# Substitutions in an antibody Fv against a Poseidonibacter restriction endonuclease

The target is a restriction endonuclease from Poseidonibacter, possibly a single domain of it.

Target sequence: MKLGQKLAILTIAASVSLFANGITNVTSLVDQINKTSDIKAKQVLMKKLDIEIASIDQKDLAKAKEIIDTNLKK

Starting Fv, numbered sequentially along each chain: VH: QVQLVQSGAEVKKPGSSVKVSCKASGGTFSDYAMSWVRQAPGQGLEWMGGINLKYDVINYAQKFQGRVTITADESTSTAYMELSSLRSEDTAVYYCARDPDPLLFYTMDVWGQGTTVTVSS VL: QSVLTQPPSVSEAPRQRVTISCSGSSSDFRKQNVNWYQQLPGKAPKLLIYYNNERPSGVSDRFSGSKSGTSASLAISGLQSEDEADYYCAAVEYSTANLVFGGGTQLTVL

Backbone model:
């Protein structure tokens, strides 16, 4: 289990938009997408992931890409 | 080295549908995201939607939800956009564009030549 | 229309520098990354800048991008007549997860 998933679950559930960082949000979204079998729910989560990637701080982009490439189930 | 070649110009009547094709050559098609962007005469660019082939995810622009269908055939490396219930304001050039890194989903580095669709009453 | 505002036109003399602005009206713009596209007359758009300031392979270093929280800018130095084109900024809108283009800016080199 990735450290970012642990942090996203425990520390930012109520404050995702205010205190979460991009890496934590990406990790949490990837884990949620992987656990979702409902097609409509998965599409909603993928849209959130798209927004997160489109707005992530440039310094974090390479790490975010690595997390997705390594962990997002196809 | 990657090229996108689109189907030819179409003239359509209001109420009909159009399906534009976009054939990719070069690269690994299944790793792409493909977007569709249109441009009415004298107007700006308008994103219609896209398909992330790596993760099998489709996004439609809210304006076109319910009228646009985006598909792809990996065996022929071809993406398709179908727009239904055509109106005169759908007269435009329709472009396909590739995002080579689906993690940068909206970064379109290769574009097709455009397909002119004319809707006339 | 779009939530990204660009001046409709800009002009500058050859060999000079011009900037083209792009601003979003929502607070989300402060966090959004901006891409820039060039569209020569009668041609398909071409990617010039992605992720605010990154240049794809094959794009001249005369083109540069920057972003502050409220505004993104495309700068073109050493202006040439072949730079006459329409320029579009683009960003992902949070509320829809849709790509949005600015209205476009027509550059004239005179």
């Amino acid at each position: 289990m990735k450290l970012g998933q642990k942090l996203a679950i425990l520390t930012i559930a109520a404050s995702v938009s205010l205190f979460a960082n991009g890496i934590t949000n990406v990790t949490s979204l990837v884990d949620q997408i992987n656990k979702t079998s409902d097609i409509k729910a998965k599409q909603v989560l993928m849209k959130k992931l798209d927004i997160e990637i489109a707005s992530i701080d440039q310094k974090d982009l390479a790490k975010a890409k690595e997390i997705i490439d390594t962990n997002l189930k196809k | 080295q990657v090229q996108l070649v689109q189907s030819g110009a179409e003239v359509k009547k209001p109420g009909s549908s159009v399906k534009v094709s976009c054939k990719a050559s070069g690269g690994t098609f299944s790793d792409y995201a493909m977007s569709w962007v249109r441009q009415a005469p004298g107007q700006g660019l308008e994103w219609m939607g896209g398909i992330n082939l790596k993760y099998d995810v489709i996004n439609y622009a809210q304006k076109f939800q319910g009228r646009v269908t985006i598909t792809a055939d990996e065996s022929t490396s071809t993406a398709y956009m179908e727009l239904s219930s055509l109106r005169s304001e759908d007269t435009a050039v329709y472009y396909c564009a590739r995002d080579p890194d689906p993690l940068l989903f909206y970064t379109m580095d290769v574009w097709g030549q455009g397909t002119t669709v004319t809707v006339s009453s | 229309q779009s939530v990204l505002t660009q001046p409709p036109s800009v002009s500058e003399a050859p060999r000079q520098r011009v900037t083209i602005s792009c601003s979003g009206s929502s607070s989300d713009f402060r966090k959004q990354n901006v891409n820039w596209y060039q569209q020569l007359p009668g041609k398909a758009p071409k990617l010039l800048i992605y992720y605010n300031n990154e240049r794809p392979s094959g794009v001249s270093d005369r083109f540069s991008g920057s972003k502050s929280g409220t505004s993104a800018s495309l700068a073109i130095s050493g202006l040439q007549s072949e730079d006459e084109a329409d320029y579009y900024c683009a960003a992902v809108e949070y509320s829809t997860a849709n790509l949005v283009f600015g209205g476009g800016t027509q550059l004239t080199v005179l």

All structures and outcomes here are computed, so every change in binding is a prediction rather than a measurement.

## Trial 1: heavy I58->L

Heavy I58->L is predicted to leave binding essentially unchanged. In CDR-H2, isoleucine only grazes target Q43, and leucine grazes Q43 and K47. Rearranging a side chain's branching probably matters little this far out at the edge. The starting sequence remains the working design.

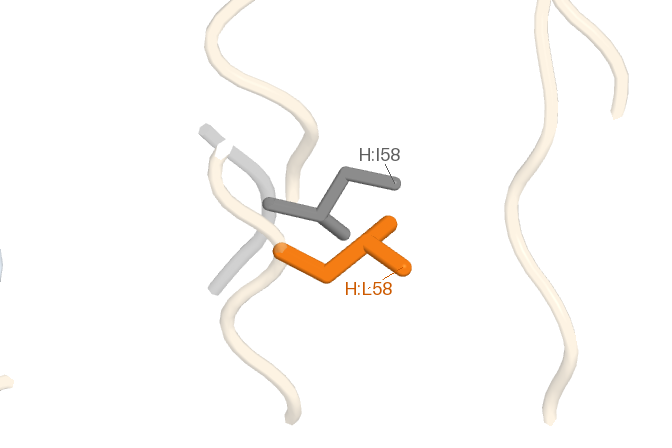
Heavy I58->L, with the old side chain gray and the new one orange; target residues, blue in these close-ups, are too distant to appear. In every panel, a dashed line is a polar contact in that particular model; the text follows the consensus of the predictions, so the two can differ.

## Trial 2: heavy V57->A, heavy I58->L, light Q32->M

These substitutions together are predicted to strengthen binding, and all enter the working design. In CDR-L1, light Q32 has no stable contact, whereas methionine lies against target A54 and S55. Heavy A57 still meets target M46, as valine does, and heavy L58 stays peripheral. The methionine's added packing is a possible explanation, but this trial cannot assign credit.

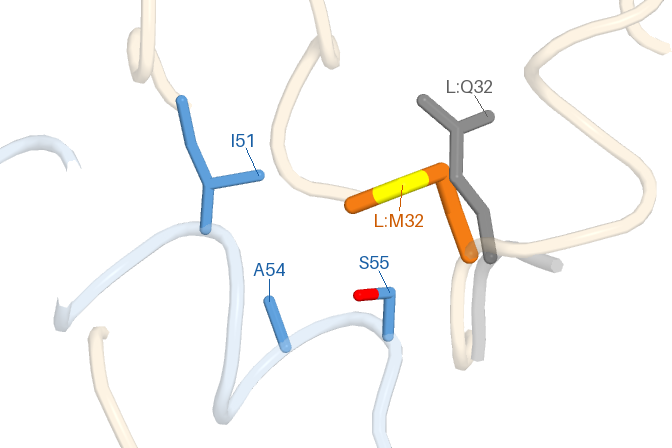
Light Q32->M beside target I51, A54 and S55.

## Trial 3: heavy K54->N, heavy Y55->E, light M32->Q

This combination is predicted to weaken binding greatly and is discarded. In the working design, heavy K54 forms a salt bridge with target D69, heavy Y55 rests against target M46, I68, L72 and K74, and light M32 covers target A54 and S55. The variant cannot be placed reliably, so its contacts are unknown. Putting glutamate on a largely hydrophobic patch is one plausible cost.

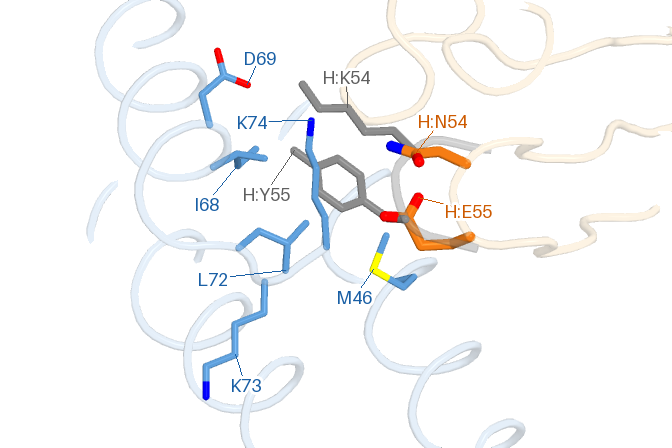
Heavy Y55->E and K54->N with target M46, I68, D69, L72, K73 and K74.

## Trial 4: heavy L58->H

With heavy L58->H, no appreciable change in binding is expected. The polar histidine ring skims target Q43 and K47 just as leucine does, suggesting that little here depends on side-chain chemistry. The working design keeps leucine.

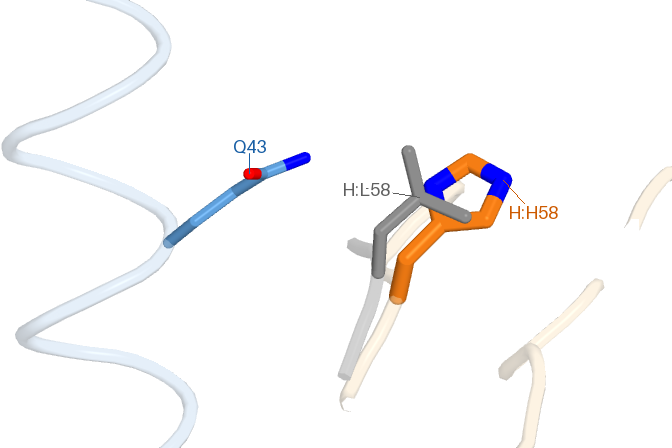
Heavy L58->H near target Q43.

## Trial 5: light Y51->D

Light Y51->D is predicted to impair binding, so tyrosine stays. This CDR-L2 tyrosine hydrogen-bonds to the backbone of target I53 and lies against target L61. Aspartate gives up both for a backbone hydrogen bond with target Q58, while light E54 loses its own bond to Q58. A short, charged side chain apparently cannot replace a ring that covers a hydrophobic surface and carries a hydroxyl out to the backbone.

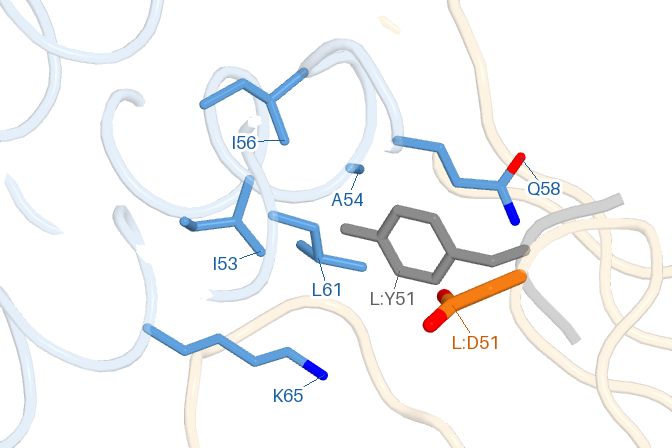
Light Y51->D with target I53, A54, I56, Q58, L61 and K65.

## Trial 6: light K31->N, light A97->Y

This pair is expected to hurt and is not kept. Beforehand, light K31 in CDR-L1 only brushes target A54 and S55, while light A97 in CDR-L3 sits against target K47 and I51. The variant has no dependable modelled arrangement. Tyrosine may be too bulky for the alanine's place, though the loss of lysine could also contribute.

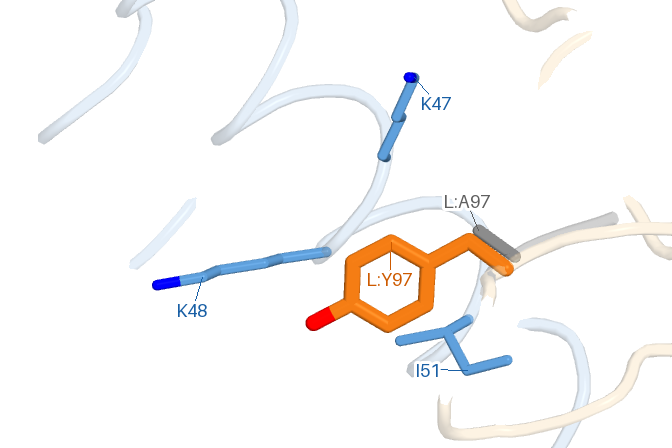
Light A97->Y with target K47, K48 and I51.

## Trial 7: light V92->I, light Y94->D

Together, these CDR-L3 substitutions are predicted to improve binding, and the working design takes both. Light I92 keeps the valine's contact with target A54 and may fill the space beside that small residue better. Light D94 largely gives up the tyrosine's packing against target I51. The contacts do not explain the gain, and neither substitution is tested alone.

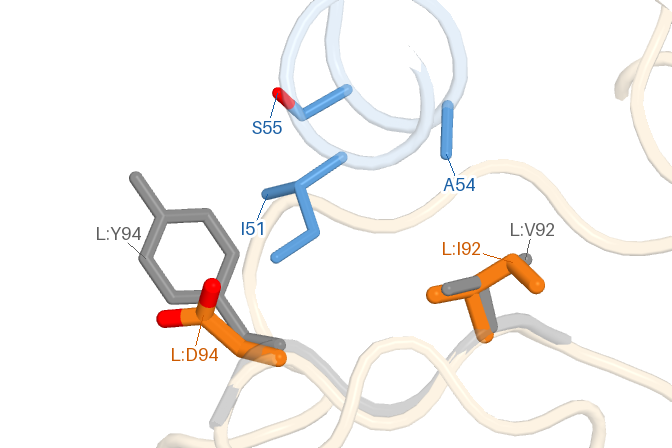
Light V92->I and Y94->D with target I51, A54 and S55.

## Trial 8: heavy Y55->R, heavy D101->S, light Y51->W

Binding is predicted to weaken with this set, and the working design stands. Heavy R55 gains a salt bridge to target D50 but leaves I68. In CDR-H3, heavy S101 loses the aspartate's salt bridge to target K65. Light W51 lies against target I53, I56 and L61, without the tyrosine's hydrogen bonds to the I53 and I56 backbone. The new salt bridge seems insufficient to offset these losses.

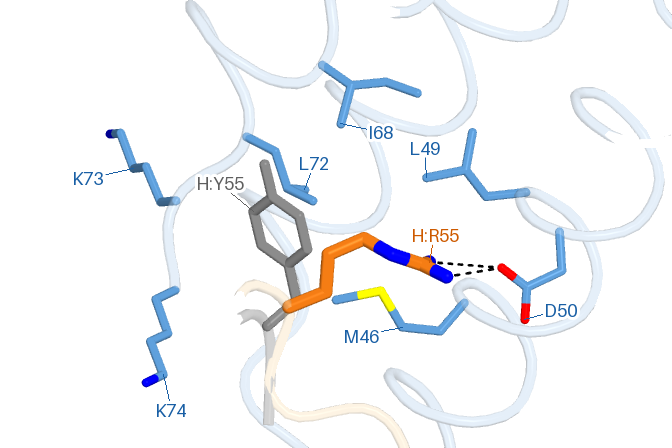
Heavy Y55->R with target M46, L49, D50, I68, L72, K73 and K74.

## Trial 9: heavy L103->V

Heavy L103->V is expected to help, and valine joins the working design. At this CDR-H3 position, leucine contacts target I68, while valine contacts both K65 and I68. The shorter side chain may let the loop settle more snugly against the helix; the hydrocarbon stem of a lysine is a useful packing surface too. The gain comes despite heavy D101 now lying near the like charge of target D69.

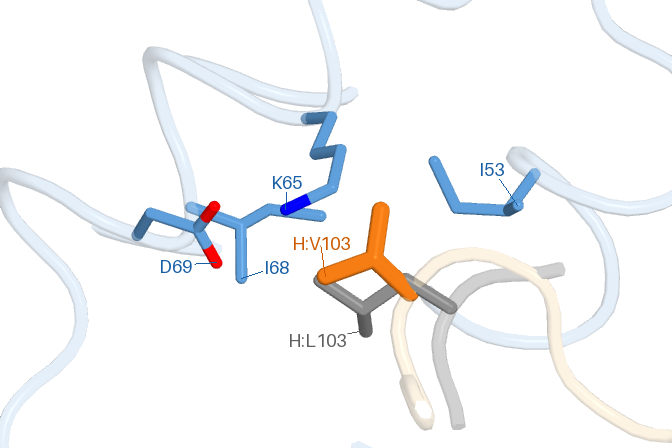
Heavy L103->V with target I53, K65, I68 and D69.

## Trial 10: heavy L53->V, heavy Y55->F, heavy L58->H

These CDR-H2 substitutions are predicted to impair binding and are dropped. Heavy F55 loses the tyrosine's backbone hydrogen bond with target K42 and its contact with I68, meeting K73 and K74 instead. Heavy V53 loses a faint contact with target K74, and heavy H58 stays peripheral.

Elsewhere, heavy K54, V103 and L104 lose their contacts with target D69, K65 and L61, respectively. The missing hydroxyl may matter, but its effect is not isolated.

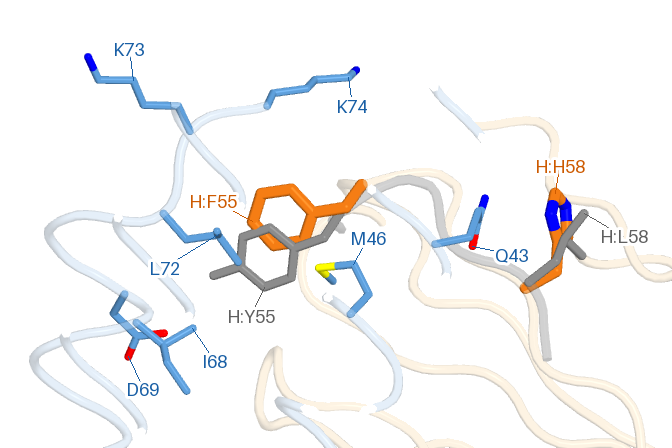
Heavy Y55->F and L58->H with target Q43, M46, I68, D69, L72, K73 and K74.

## Trial 11: heavy L58->I, heavy D101->L, light M32->A

This set is predicted to weaken binding sharply, and none of it is retained. Heavy L101 touches target K65 but cannot pair with its charge. Light A32 keeps only a faint contact with target A54, and heavy I58 changes little.

Neighbors shift too: heavy Y55 trades target I68 for K73, heavy V103 trades target K65 for L49, heavy L104 gains a backbone hydrogen bond with target D50, and heavy K54 loses its salt bridge. Heavy D101 may help hold these loops in register.

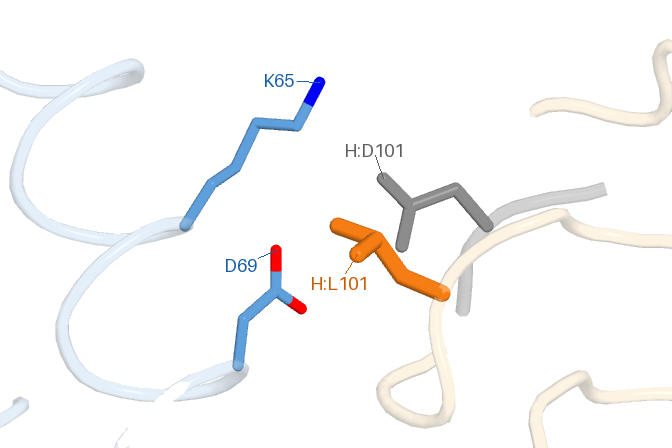
Heavy D101->L with target K65 and D69.

## Trial 12: heavy D101->S, light Y51->F, light A97->L

The combination is expected to hurt considerably, so the working design is unchanged. Heavy S101 has no stable contact in place of the salt bridge to target K65. Light F51 still meets target L61 but lacks the hydroxyl for the I53 and I56 backbone. Light L97 keeps the alanine's partners.

In CDR-H2, heavy K54, Y55 and A57 also lose target D69, I68 and M46, respectively. Removing polar anchors from both chains at once plausibly loosens the whole interface.

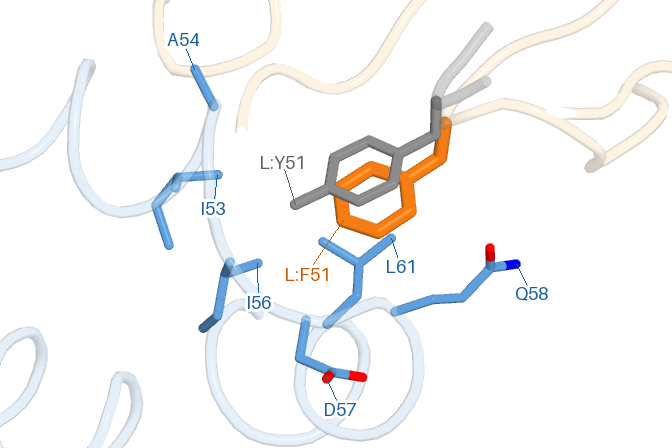
Light Y51->F with target I53, A54, I56, D57, Q58 and L61.

## Trial 13: light A97->E

Light A97->E is predicted to weaken binding, and alanine is retained. Glutamate meets the same target residues, K47 and I51, without forming a salt bridge, and light I92 gains contact with target D50. These contacts show no obvious loss. Still, tyrosine and leucine here also belong to poorer variants, so limited room could explain all of them.

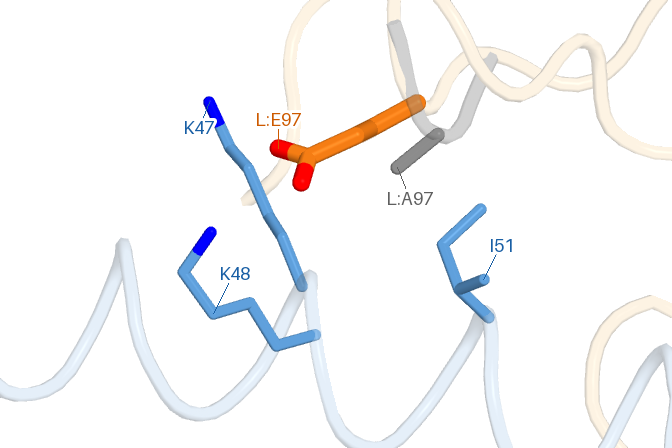
Light A97->E with target K47, K48 and I51.

## Trial 14: light M32->Q

Reverting with light M32->Q is predicted to make little difference, and methionine stays. Glutamine now lies against target A54, though it misses S55. This cautions against crediting methionine for trial 2, and makes the same reversion an unlikely cause of the drop in trial 3.

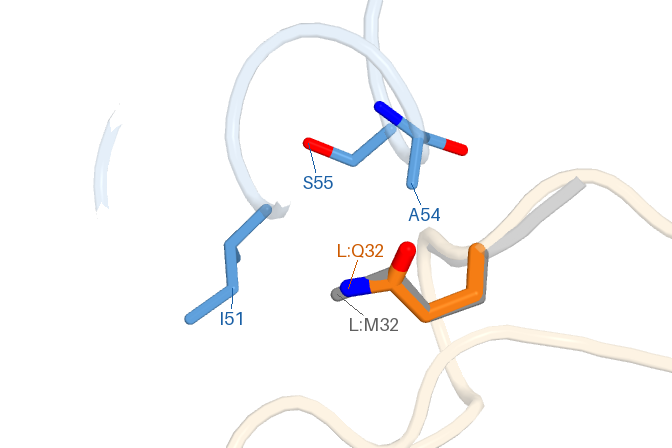
Light M32->Q with target I51, A54 and S55.

## Trial 15: heavy L58->R

Predicted binding holds about level with heavy L58->R, so leucine remains. Heavy R58 and its neighbor heavy D56 each gain a backbone hydrogen bond with target Q43. Bonds at an exposed edge may simply replace bonds to water, which would fit this position's tolerance of isoleucine, leucine and histidine as well.

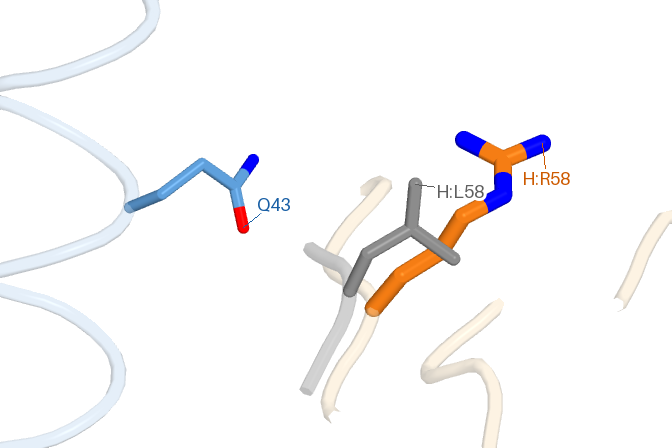
Heavy L58->R near target Q43.

## Trial 16: heavy Y55->W, heavy L58->V, light Y51->I

These substitutions are predicted to impair binding severely and are set aside. Heavy W55 keeps target I68 and L72 but loses M46 and the hydrogen bond with K42. Light I51 touches only target Q58, giving up L61 and the backbone bonds. Heavy V58 makes no stable contact, while light K31 gains one with target S55. Hydrophobic bulk alone seems unable to replace this pair of tyrosines.

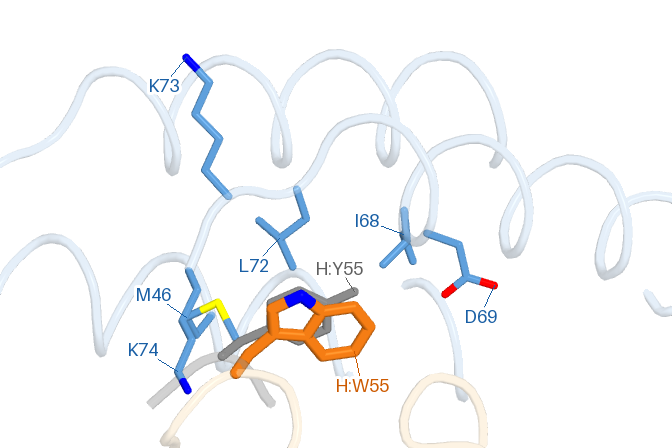
Heavy Y55->W with target M46, I68, D69, L72, K73 and K74.

## Trial 17: heavy P100->E

Heavy P100->E is predicted to strengthen binding and is carried into the working design. Neither residue has a stable target contact, and heavy K54 even loses its salt bridge to target D69, so the contacts do not account for the gain. Replacing proline may let CDR-H3 adopt a more suitable shape, or the negative charge may suit the lysine-rich target.

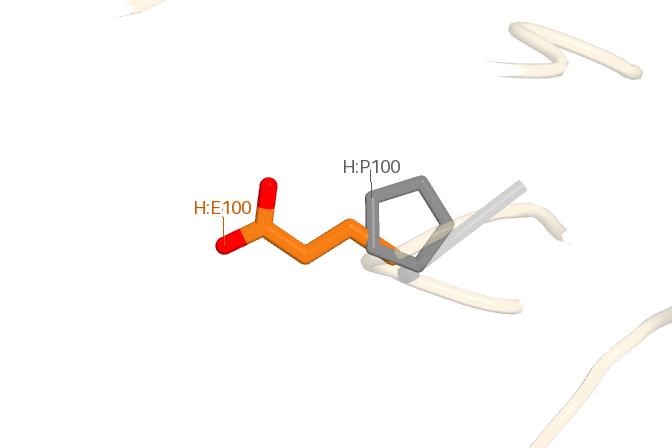
Heavy P100->E, with no target residue close enough to draw.

## Trial 18: heavy Y106->G

Heavy Y106->G is expected to hurt, and tyrosine is kept. This CDR-H3 tyrosine only brushes target D50; glycine has no stable contact, although heavy V103 gains one with target I53. So small a direct loss suggests an indirect cause: the ring may support the loop, whereas glycine adds flexibility.

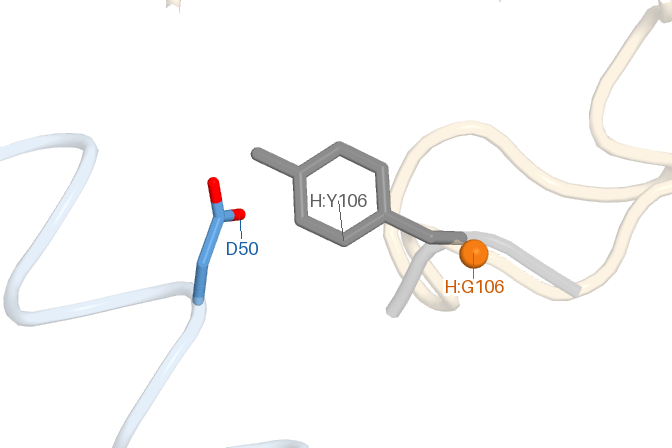
Heavy Y106->G near target D50.

## The resulting design

The best design overall is the one from trial 17, with a confidently modelled interface and much stronger predicted binding than the start. It carries heavy V57->A, I58->L, P100->E and L103->V, and light Q32->M, V92->I and Y94->D.

Final sequence: VH: QVQLVQSGAEVKKPGSSVKVSCKASGGTFSDYAMSWVRQAPGQGLEWMGGINLKYDALNYAQKFQGRVTITADESTSTAYMELSSLRSEDTAVYYCARDEDPVLFYTMDVWGQGTTVTVSS VL: QSVLTQPPSVSEAPRQRVTISCSGSSSDFRKMNVNWYQQLPGKAPKLLIYYNNERPSGVSDRFSGSKSGTSASLAISGLQSEDEADYYCAAIEDSTANLVFGGGTQLTVL

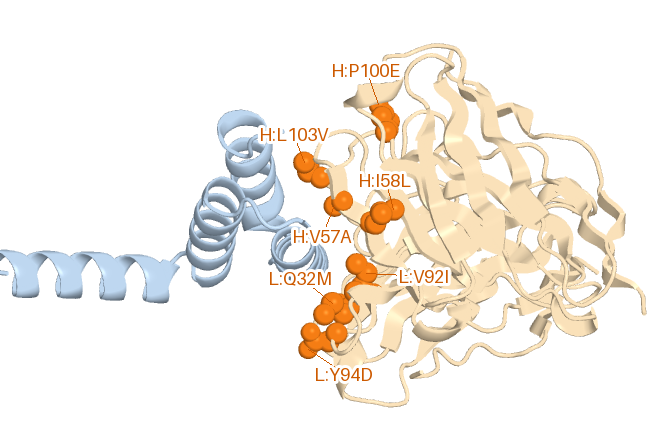
The final complex, with the target pale blue, the binder pale orange and side chains that differ from the start as orange spheres.

## What this target wants from a binder

The predictions favor a tyrosine on each chain. Light Y51 covers target L61 and Q58 and hydrogen-bonds to the I53 and I56 backbone. Heavy Y55 covers target M46, I68 and L72 and makes a backbone hydrogen bond with K42. Every variant replacing either fares worse, although only light Y51 is tested alone.

Against target K65 and I68, they favor acidic heavy D101 beside compact, hydrophobic heavy V103, with the evidence for D101 coming from combined substitutions. Behind these, glutamate is preferred to proline at heavy 100, and tyrosine to glycine at heavy 106.

Light A97 appears best kept small against target K47 and I51. Heavy A57 and light I92 supply modest nonpolar contacts with target M46 and A54, respectively, and light D94 is acceptable alongside I92. Heavy L104 against target L61, and the hydrogen-bonding light N33 and N53, also carry the modelled interface but are never varied.

Heavy 58 tolerates varied side chains, light 32 accepts methionine or glutamine, and the heavy K54 salt bridge appears dispensable. The predictions argue against replacing the interface tyrosines, removing the charge at heavy 101, enlarging light 97 or stripping heavy 106 down to glycine.